Tuning a nanobody against C. elegans eIF4E-5

The starting design is a 119-residue nanobody that rests all three binding loops, or CDRs, on eukaryotic translation initiation factor 4E-5 from Caenorhabditis elegans. Every structure and outcome here is a computed prediction, plausible but untested by experiment.

Target: MTELTTPIYPLQRNWSWWFLNDDRNASWQDRLKKVYTFNTVPEFWAFYEAILPPSGLNDLCDYNVFRDDIQPKWEAPENWDGGRWLIIINKGKTPEVLDAVWLEILLALIGEQFGKDMESICGLVCNVRGQGSKISVWTKNCNDDDTNMRIGVVLKEKLMAAASKAHSKPLFDVIHYQTHRNCVKKTTSALKYKFSLKSIV

Starting nanobody: EVQLLESGGGEVQPGGSLRLSCAASGFTIDKYLMSWYRQAPGKQREWVSVIFGAGFIRYAESVKGRFTISRDNAKNTLYLQMSSLRAEDTAVYYCAKLEITRSGVHEYWGQGTLVTVKP

Here is the predicted structure of the unmutated complex.
Amino acid sequence: MTELTTPIYPLQRNWSWWFLNDDRNASWQDRLKKVYTFNTVPEFWAFYEAILPPSGLNDLCDYNVFRDDIQPKWEAPENWDGGRWLIIINKGKTPEVLDAVWLEILLALIGEQFGKDMESICGLVCNVRGQGSKISVWTKNCNDDDTNMRIGVVLKEKLMAAASKAHSKPLFDVIHYQTHRNCVKKTTSALKYKFSLKSIV
Amino acid sequence: EVQLLESGGGEVQPGGSLRLSCAASGFTIDKYLMSWYRQAPGKQREWVSVIFGAGFIRYAESVKGRFTISRDNAKNTLYLQMSSLRAEDTAVYYCAKLEITRSGVHEYWGQGTLVTVKP
């Protein structure tokens, strides 16, 4: 790690920011680019202020923020047996809601607010889609139900906090946990989601 | 049109100093991630230093303490002050702009300026 001229506030780990572009004529590998790797708080904010928020991206673009050189693909060794908490941002929500939710979860992640369960988290993905964007937290072991449920509870709390800051109605009714391999192979399965958590009673 | 033009390269003795400049046009340098890279003959291009719009700076380990990146926003120019130069610093030096657009990541490069440190 290169010493920084102003490092006072280190992060606990390296985080890499990846961009998937919207070129439908290119292979997925050619669409994906690692943009920057950061490991301090000032560095993160310098980078974040230099880029577009998710709402500024074209349809079909993704942002991916993954720790410790983990590649943002389900085939990677760290993700192979994993899954994701899926948060769907309804298409009727304002662009500010997407950006607020993204930043709240991103800060929770790089700020280590999942405690010991951070070791089970691989990364964070935003899929920008015209019919409704998705934010996902990827976890390494889809069979670790206790850990995955604790992660989901923290995500629920962060989503409620993001809604409060945006002065918005509830952002979502429910968040879902899916295994990566079942999600890829089963488009019509009755057991699409392994878990769900409701945000409102 | 984005354009980057490096200058200030030349021959220097070991232990000497040079200041490279990168004149930018078509954009304002203080709003983007700006970097220096170098490429020695027969080697891959390697990162040297970066400066962000907010002023954050980072250096490659091989140049830390010897090189200083800076910019003059009024002149829209990026600089690399090199000191304590060594033979291994011989390379073509490039400045680069990184931009994330709504549709992709774009990297813009200058033509480069040659730095030769005599053995």
């Amino acid at each position: 790690m290169t010493e920084l001229t102003t490092p006072i506030y280190p992060l606990q780990r390296n985080w890499s920011w990846w961009f998937l572009n919207d070129d439908r004529n290119a292979s997925w590998q050619d669409r994906l680019k690692k943009v920057y790797t950061f490991n301090t708080v000032p560095e993160f904010w310098a980078f974040y202020e230099a880029i577009l928020p998710p709402s500024g991206l074209n349809d079909l673009c993704d942002y991916n923020v993954f720790r410790d050189d983990i590649q943002p693909k389900w085939e990677a060794p760290e993700n192979w047996d994993g899954g994701r908490w899926l948060i769907i941002i309804n298409k009727g929500k304002t662009p500010e809601v997407l950006d607020a939710v993204w930043l709240e979860i991103l800060l929770a992640l790089i700020g280590e607010q999942f405690g010991k369960d951070m070791e089970s988290i691989c990364g964070l993905v935003c899929n920008v889609r015209g019919q409704g964007s998705k934010i996902s937290v990827w976890t390494k072991n889809c069979n670790d139900d206790d850990t995955n449920m604790r992660i989901g509870v923290v995500l629920k709390e962060k989503l409620m906090a993001a809604a409060s800051k945006a002065h918005s109605k509830p952002l979502f009714d429910v968040i879902h946990y899916q295994t990566h391999r079942n999600c890829v192979k089963k488009t019509t399965s009755a057991l699409k989601y392994k878990f769900s958590l409701k945000s409102i009673v | 049109e984005v354009q980057l033009l490096e200058s200030g390269g030349g021959e220097v003795q070991p232990g000497g100093s040079l200041r490279l400049s990168c004149a930018a046009s078509g954009f304002t340098i203080d709003k983007y991630l700006m970097s220096w890279y170098r490429q020695a003959p027969g080697k891959q291009r390697e990162w040297v230093s970066v400066i962000f719009g907010a002023g954050f700076i980072r250096y490659a380990e091989s140049v830390k303490g010897r090189f200083t990146i800076s910019r003059d926003n009024a002149k829209n120019t990026l600089y690399l002050q090199m000191s304590s130069l060594r033979a291994e610093d011989t390379a073509v030096y490039y400045c680069a702009k990184l931009e994330i657009t709504r549709s992709g990541v774009h990297e813009y490069w200058g033509q480069g300026t040659l730095v030769t440190v005599k053995p």

Numbering is sequential along each chain, without an antibody scheme. The binder's Leu33 (CDR1), Phe52 and Phe56 (CDR2) cover a patch around target Tyr36, Ala46 and Phe47, while Ile100 and Val105 (CDR3) meet target Phe19. Salt bridges join binder Arg58 to target Glu43, and binder Glu107 to target Lys33. Each variant is built on, and compared with, the best design so far: the template.

Does A54E affect binding? It seems to: predicted binding weakens sharply. Ala54 in CDR2 has no steady contact, and with glutamate the nanobody has no reliable placement. Repulsion from nearby target Glu49 is one possible reason.

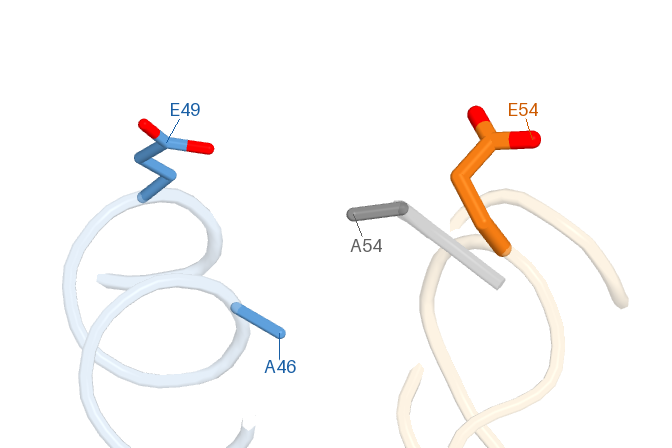
A54E beside target Ala46 and Glu49, with the old side chain gray, the new one orange and target residues blue. Dashes in these pictures mark polar contacts in a single prediction; the description keeps to bonds found in a majority of the models.

Does I100V+E107D tend to improve or spoil binding? It is predicted to spoil it badly. Binder Ile100 lies against target Phe19, Val35 and Ile51, and binder Glu107 pairs with target Lys33. Shortening both leaves no convincing complex, and neither can be blamed alone.

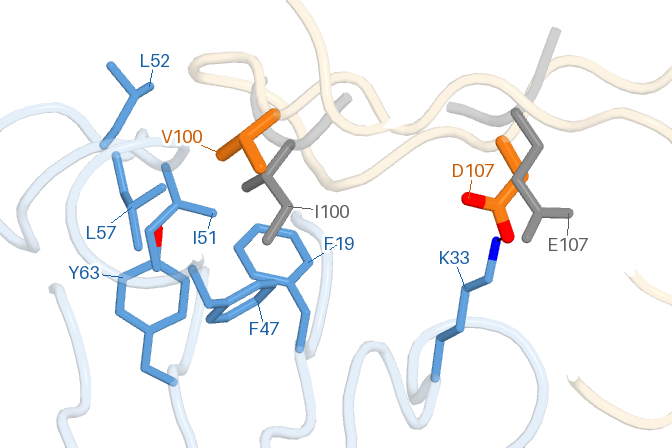
I100V+E107D with target residues including Phe19, Lys33 and Ile51.

Could G104F cost the binder some grip? Yes, the modelled grip loosens greatly. Gly104 in CDR3 only grazes target Phe19 and Asn21, yet phenylalanine leaves the pose uncertain. The loop may need glycine's small size or flexibility.

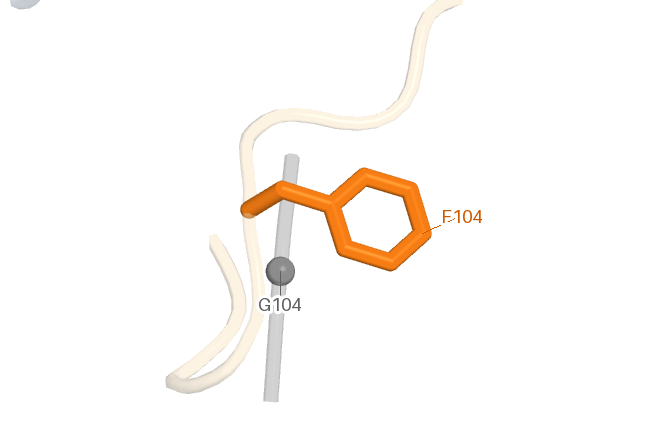
G104F, with the old binder overlaid on the new pose and no target residue near enough to draw.

How does R102Q change binding? It severely erodes predicted binding. Arg102 in CDR3 forms a backbone-to-backbone hydrogen bond with target Asn58. Glutamine could offer the same bond, so that contact does not explain why no dependable pose emerges.

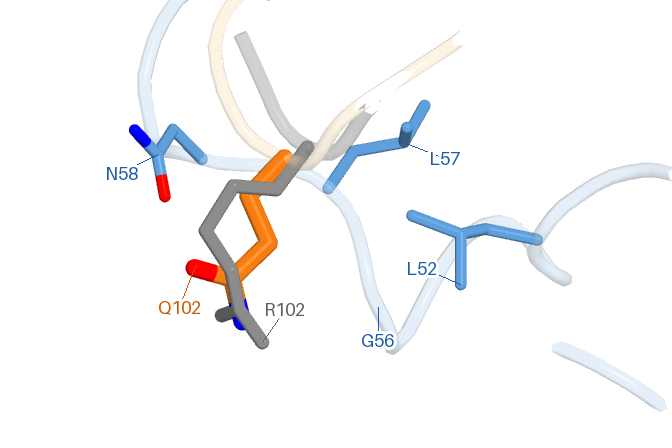
R102Q near target Leu52, Gly56, Leu57 and Asn58.

What happens if we go with I57Y+T101L? Computed binding gets much weaker. Ile57 in CDR2 has no lasting contact, and Thr101 in CDR3 just brushes target Phe19, Leu52 and Leu57. With the bulkier pair the binder cannot be placed reliably, for reasons these sparse contacts leave open.

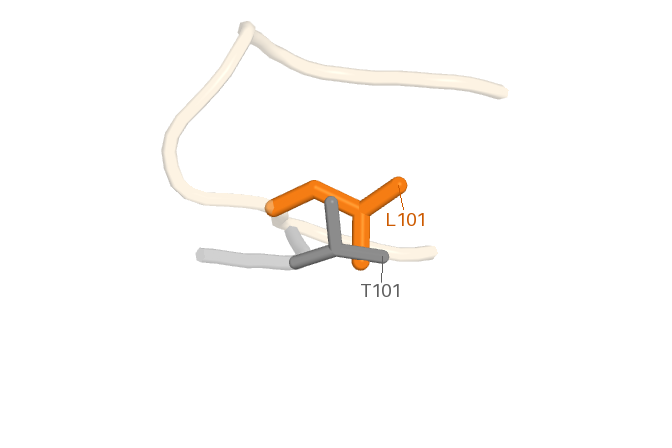
T101L, with the old binder overlaid on the new pose and no target residue within drawing range.

Does L33I+E99Q+H106E affect binding? It seems to: predicted binding improves greatly. Binder Leu33 leans on target Tyr36, whereas Ile33, branching closer to the backbone, meets target Phe47 and Ala50. Binder Ile57 also picks up target Leu4. CDR3 positions 99 and 106 make no steady contact before or after, though they could act indirectly. All three substitutions enter the template.

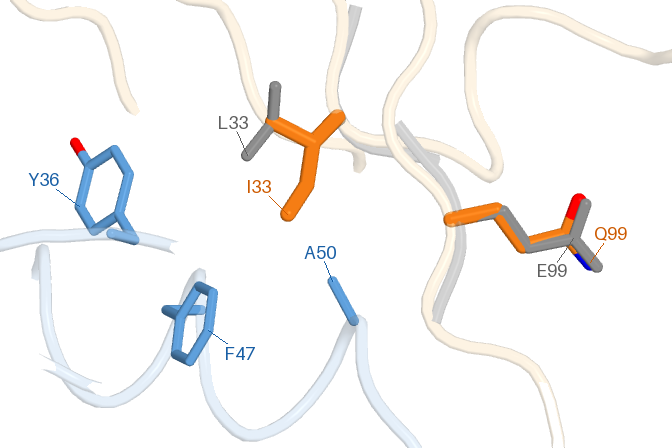
L33I+E99Q with target Tyr36, Phe47 and Ala50.

Does D30S+I33L+R58N tend to improve or spoil binding? It is expected to spoil it slightly. Binder position 33 trades its packing against target Phe47 and Ala50 for glancing contact with Tyr36 and Phe47. Binder Asn58 replaces the salt bridge to target Glu43 with a hydrogen bond, while CDR1 position 30 stays off the interface. New packing against target Val35 and Lys33 may soften the loss.

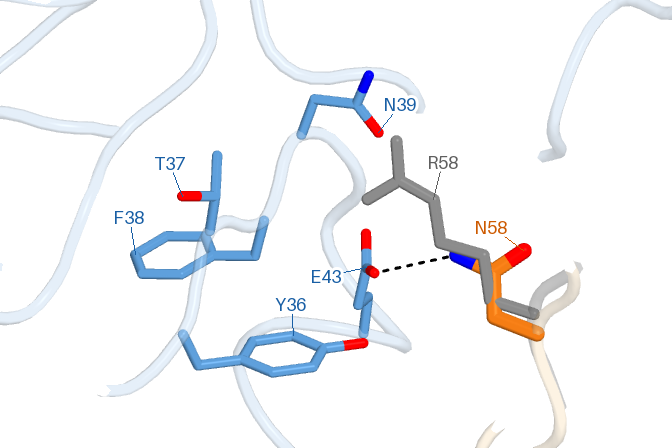
R58N near target Tyr36, Thr37, Asn39 and Glu43.

Could I33Y+G104Y+V105M cost some grip? Yes, the modelled grip loosens drastically, leaving no trustworthy pose. The variant enlarges binder Gly104 and two residues already in contact: Ile33, on target Phe47 and Ala50, and Val105, on target Phe19 and Lys33. Crowding is plausible at any of them.

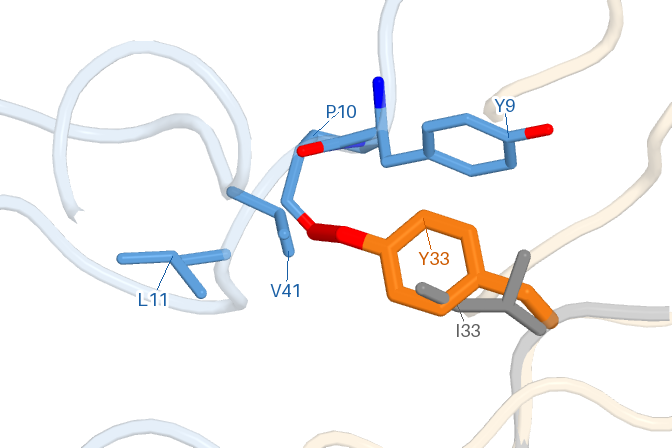
I33Y, with the old binder overlaid on the new pose, near target Tyr9, Pro10, Leu11 and Val41.

How does R58N+I100V change binding? It boosts predicted binding slightly. Binder Asn58 hydrogen-bonds to target Glu43 in place of the salt bridge, and binder Val100 keeps target Phe19, Ile51 and Tyr63 but releases Val35. Binder Leu98 takes over that contact and Glu107 packs against target Lys33, perhaps compensating, although the contact with target Leu4 goes. Both substitutions join the template.

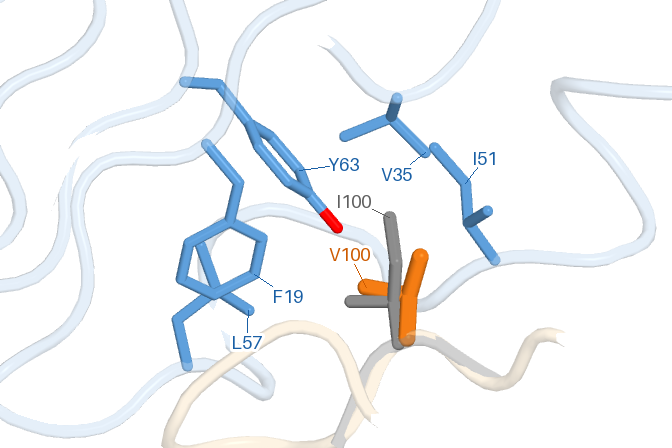
I100V among target Phe19, Val35, Ile51, Leu57 and Tyr63.

What happens with T101M? Nothing really: predicted binding is roughly unchanged, and the template keeps threonine. Either side chain only skims target Phe19, Leu52 and Leu57. New contacts elsewhere, with target Met1 and Gly56, bring no clear benefit.

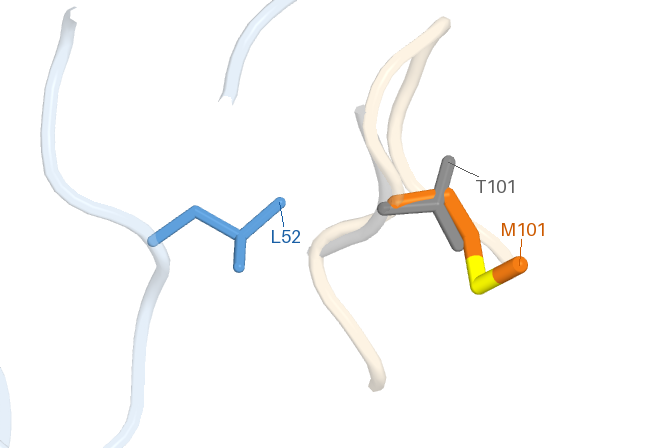
T101M beside target Leu52.

Does V50I affect binding? It doesn't appear to in the prediction, so valine stays. Both residues at this CDR2 position rest on target Tyr36. The binder gains a contact with target Gly56, while its Ile33 loses target Phe47 and its Val100 loses target Tyr63.

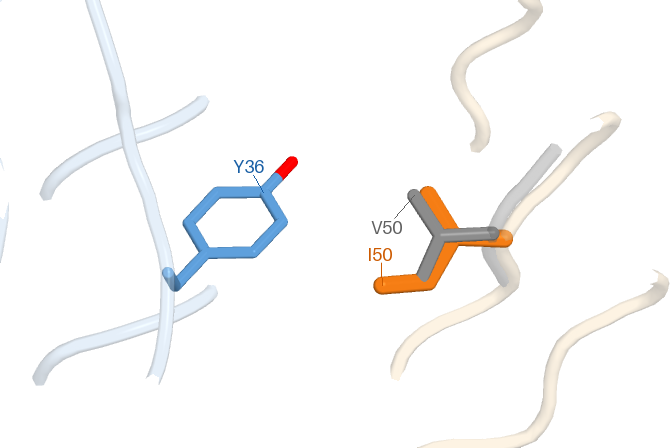
V50I beside target Tyr36.

Does R102Q+V105S tend to improve or spoil binding? It spoils computed binding badly. Binder Gln102 preserves arginine's contacts with target Leu57 and Asn58, but Ser105 gives up target Phe19 and Lys33 for Val35. Contacts with target Tyr36 and Glu43 also thin out. Small, polar serine probably covers an aromatic ring poorly, though losing arginine may matter too.

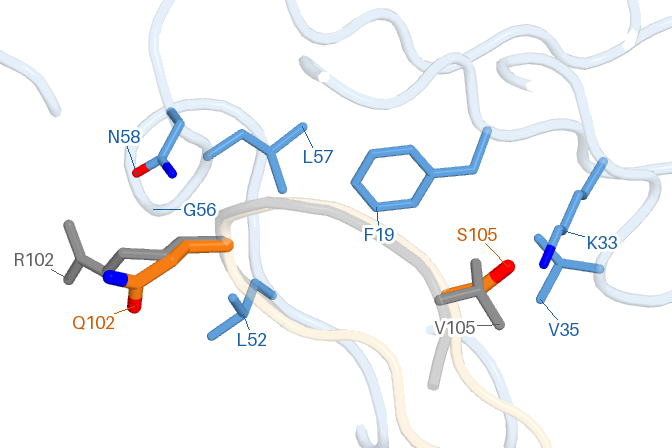
R102Q+V105S with target residues including Phe19, Lys33, Val35 and Asn58.

Could I33L+N58R+E107D cost some grip? Yes, the predicted grip loosens sharply. Binder Arg58 and Asp107 form salt bridges with target Glu43 and Lys33, but binder Leu33 shifts from target Ala50 toward Tyr36, and binder Phe56 loses target Pro42 and Ala46. Paired charges apparently cannot make up for that lost packing.

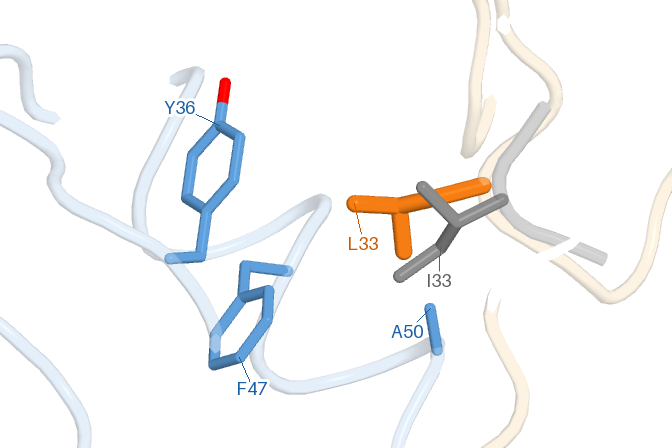
I33L with target Tyr36, Phe47 and Ala50.

How does I33L alone change binding? It erodes modelled binding. Isoleucine sits against target Phe47 and Ala50, while leucine only grazes Tyr36 and Phe47. The two are the same size, so this isolated comparison suggests that the position of the branch matters.

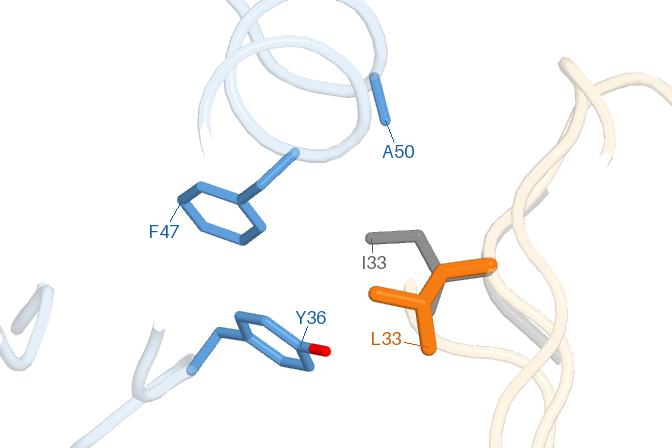
The single substitution I33L near target Tyr36, Phe47 and Ala50.

What happens if we go with R102S+E107K? Predicted binding gets far weaker, and the binder finds no settled position. In the template, binder Arg102 lies along target Leu57 and Asn58, and binder Glu107 pairs with target Lys33. Lysine would set like charges face to face, and serine offers little packing surface, so either could contribute.

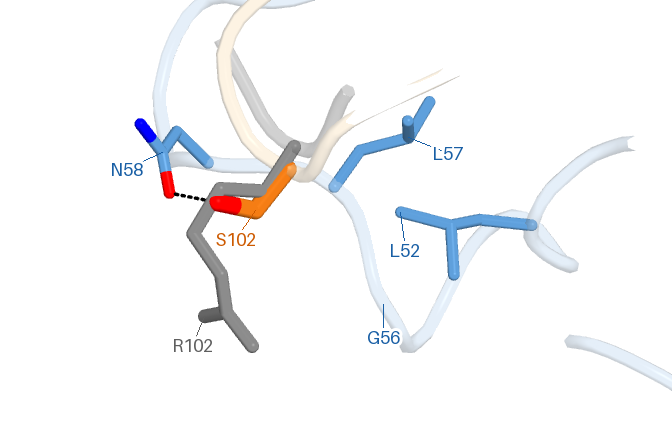
R102S near target Leu52, Gly56, Leu57 and Asn58.

Does N58K affect binding? It seems to: predicted binding improves slightly. In CDR2, asparagine's hydrogen bond to target Glu43 becomes a salt bridge with added packing. Lysine's fit and charge together may outweigh the contacts that binder Val50 and Leu98 lose with target Tyr36 and Val35. Lys58 joins the template.

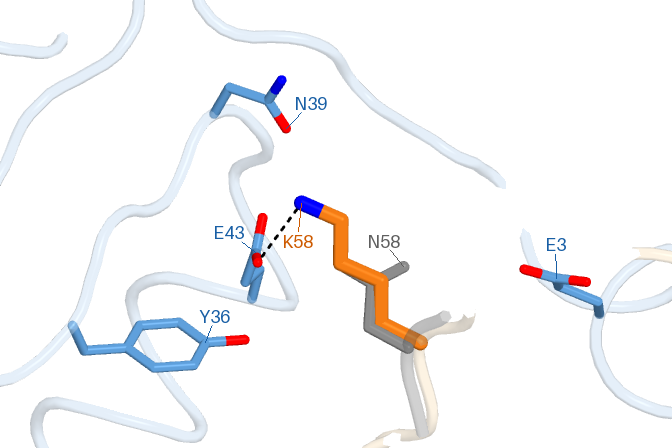
N58K near target Glu3, Tyr36, Asn39 and Glu43.

Does F56H+K58R+T101F tend to improve or spoil binding? It is predicted to spoil it severely. Binder His56 keeps target Pro42 and Ala46, and binder Arg58 keeps the salt bridge, but both positions stop packing against target Glu43. Binder Phe101 makes only the faint contacts threonine does, and Val100 loses target Tyr63. Thinner packing may be the cause, though no one substitution can be singled out.

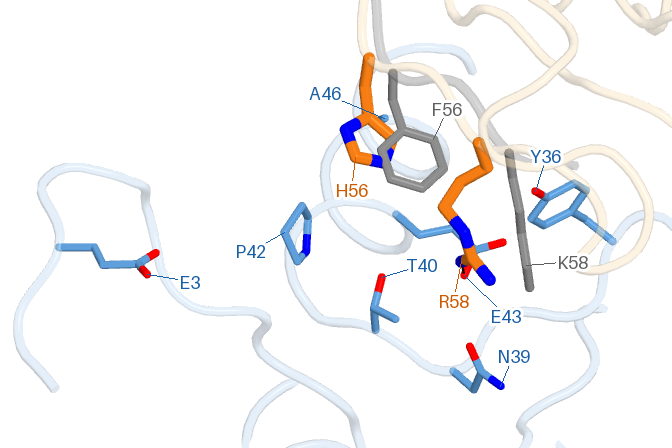
F56H+K58R with target residues including Pro42, Glu43 and Ala46.

Could K58N+E107D cost some grip? Yes, the computed grip loosens. Binder position 58 drops from a salt bridge with target Glu43 to a hydrogen bond, undoing the earlier small gain. Binder Asp107 still pairs with target Lys33, and binder Ser103 adds a backbone hydrogen bond to target Asp22, so the contacts do not show whether the shorter acid adds to the loss.

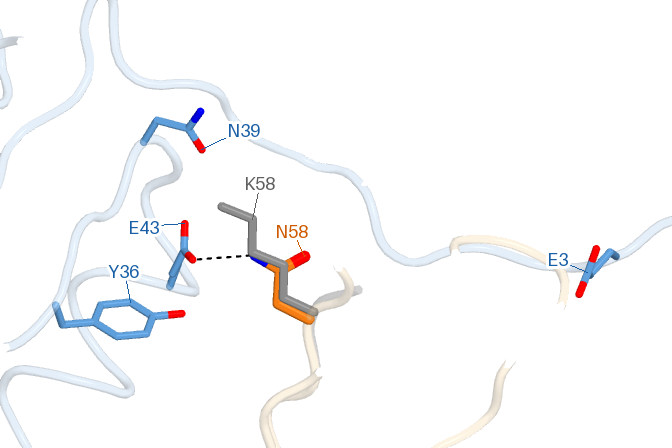
K58N near target Glu3, Tyr36, Asn39 and Glu43.

The best design overall carries L33I+R58K+E99Q+I100V+H106E. It is predicted to bind far better than the start, with a confidently modelled interface.

Final nanobody: EVQLLESGGGEVQPGGSLRLSCAASGFTIDKYIMSWYRQAPGKQREWVSVIFGAGFIKYAESVKGRFTISRDNAKNTLYLQMSSLRAEDTAVYYCAKLQVTRSGVEEYWGQGTLVTVKP

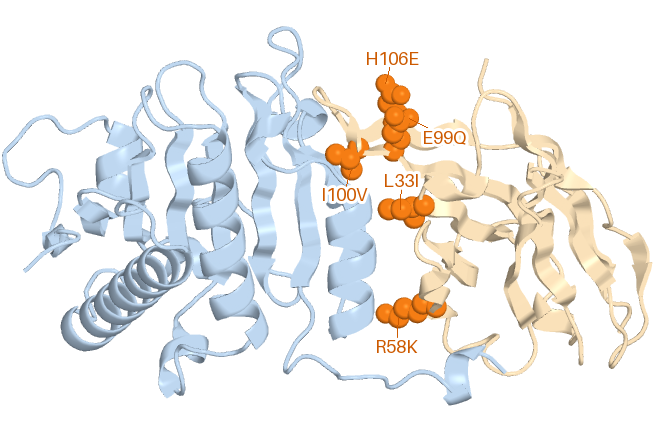
The final complex, with the target pale blue, the binder pale orange and the side chains that differ from the start as orange spheres.

Against this target, the predictions favor well-fitted hydrophobic side chains on two patches. On one, binder Ile33 meets target Phe47 and Ala50, alongside the binder's aromatic Phe52 and Phe56, which both cover target Ala46. On the other, the binder's compact Val100 and Val105 share target Phe19. Around these patches, the favored binder residues are Lys58 opposite target Glu43, with asparagine close behind, Glu107 opposite target Lys33, and Arg102 along the target loop at Asn58.

The predictions argue most directly against leucine at binder position 33, glutamate at 54, glutamine at 102 and phenylalanine at 104, each tested alone. Histidine at 56, serine at 105 and a shortened or reversed charge at 107 also look risky, though they appear only in combinations. Extra bulk at 50 or 101 brings no predicted gain.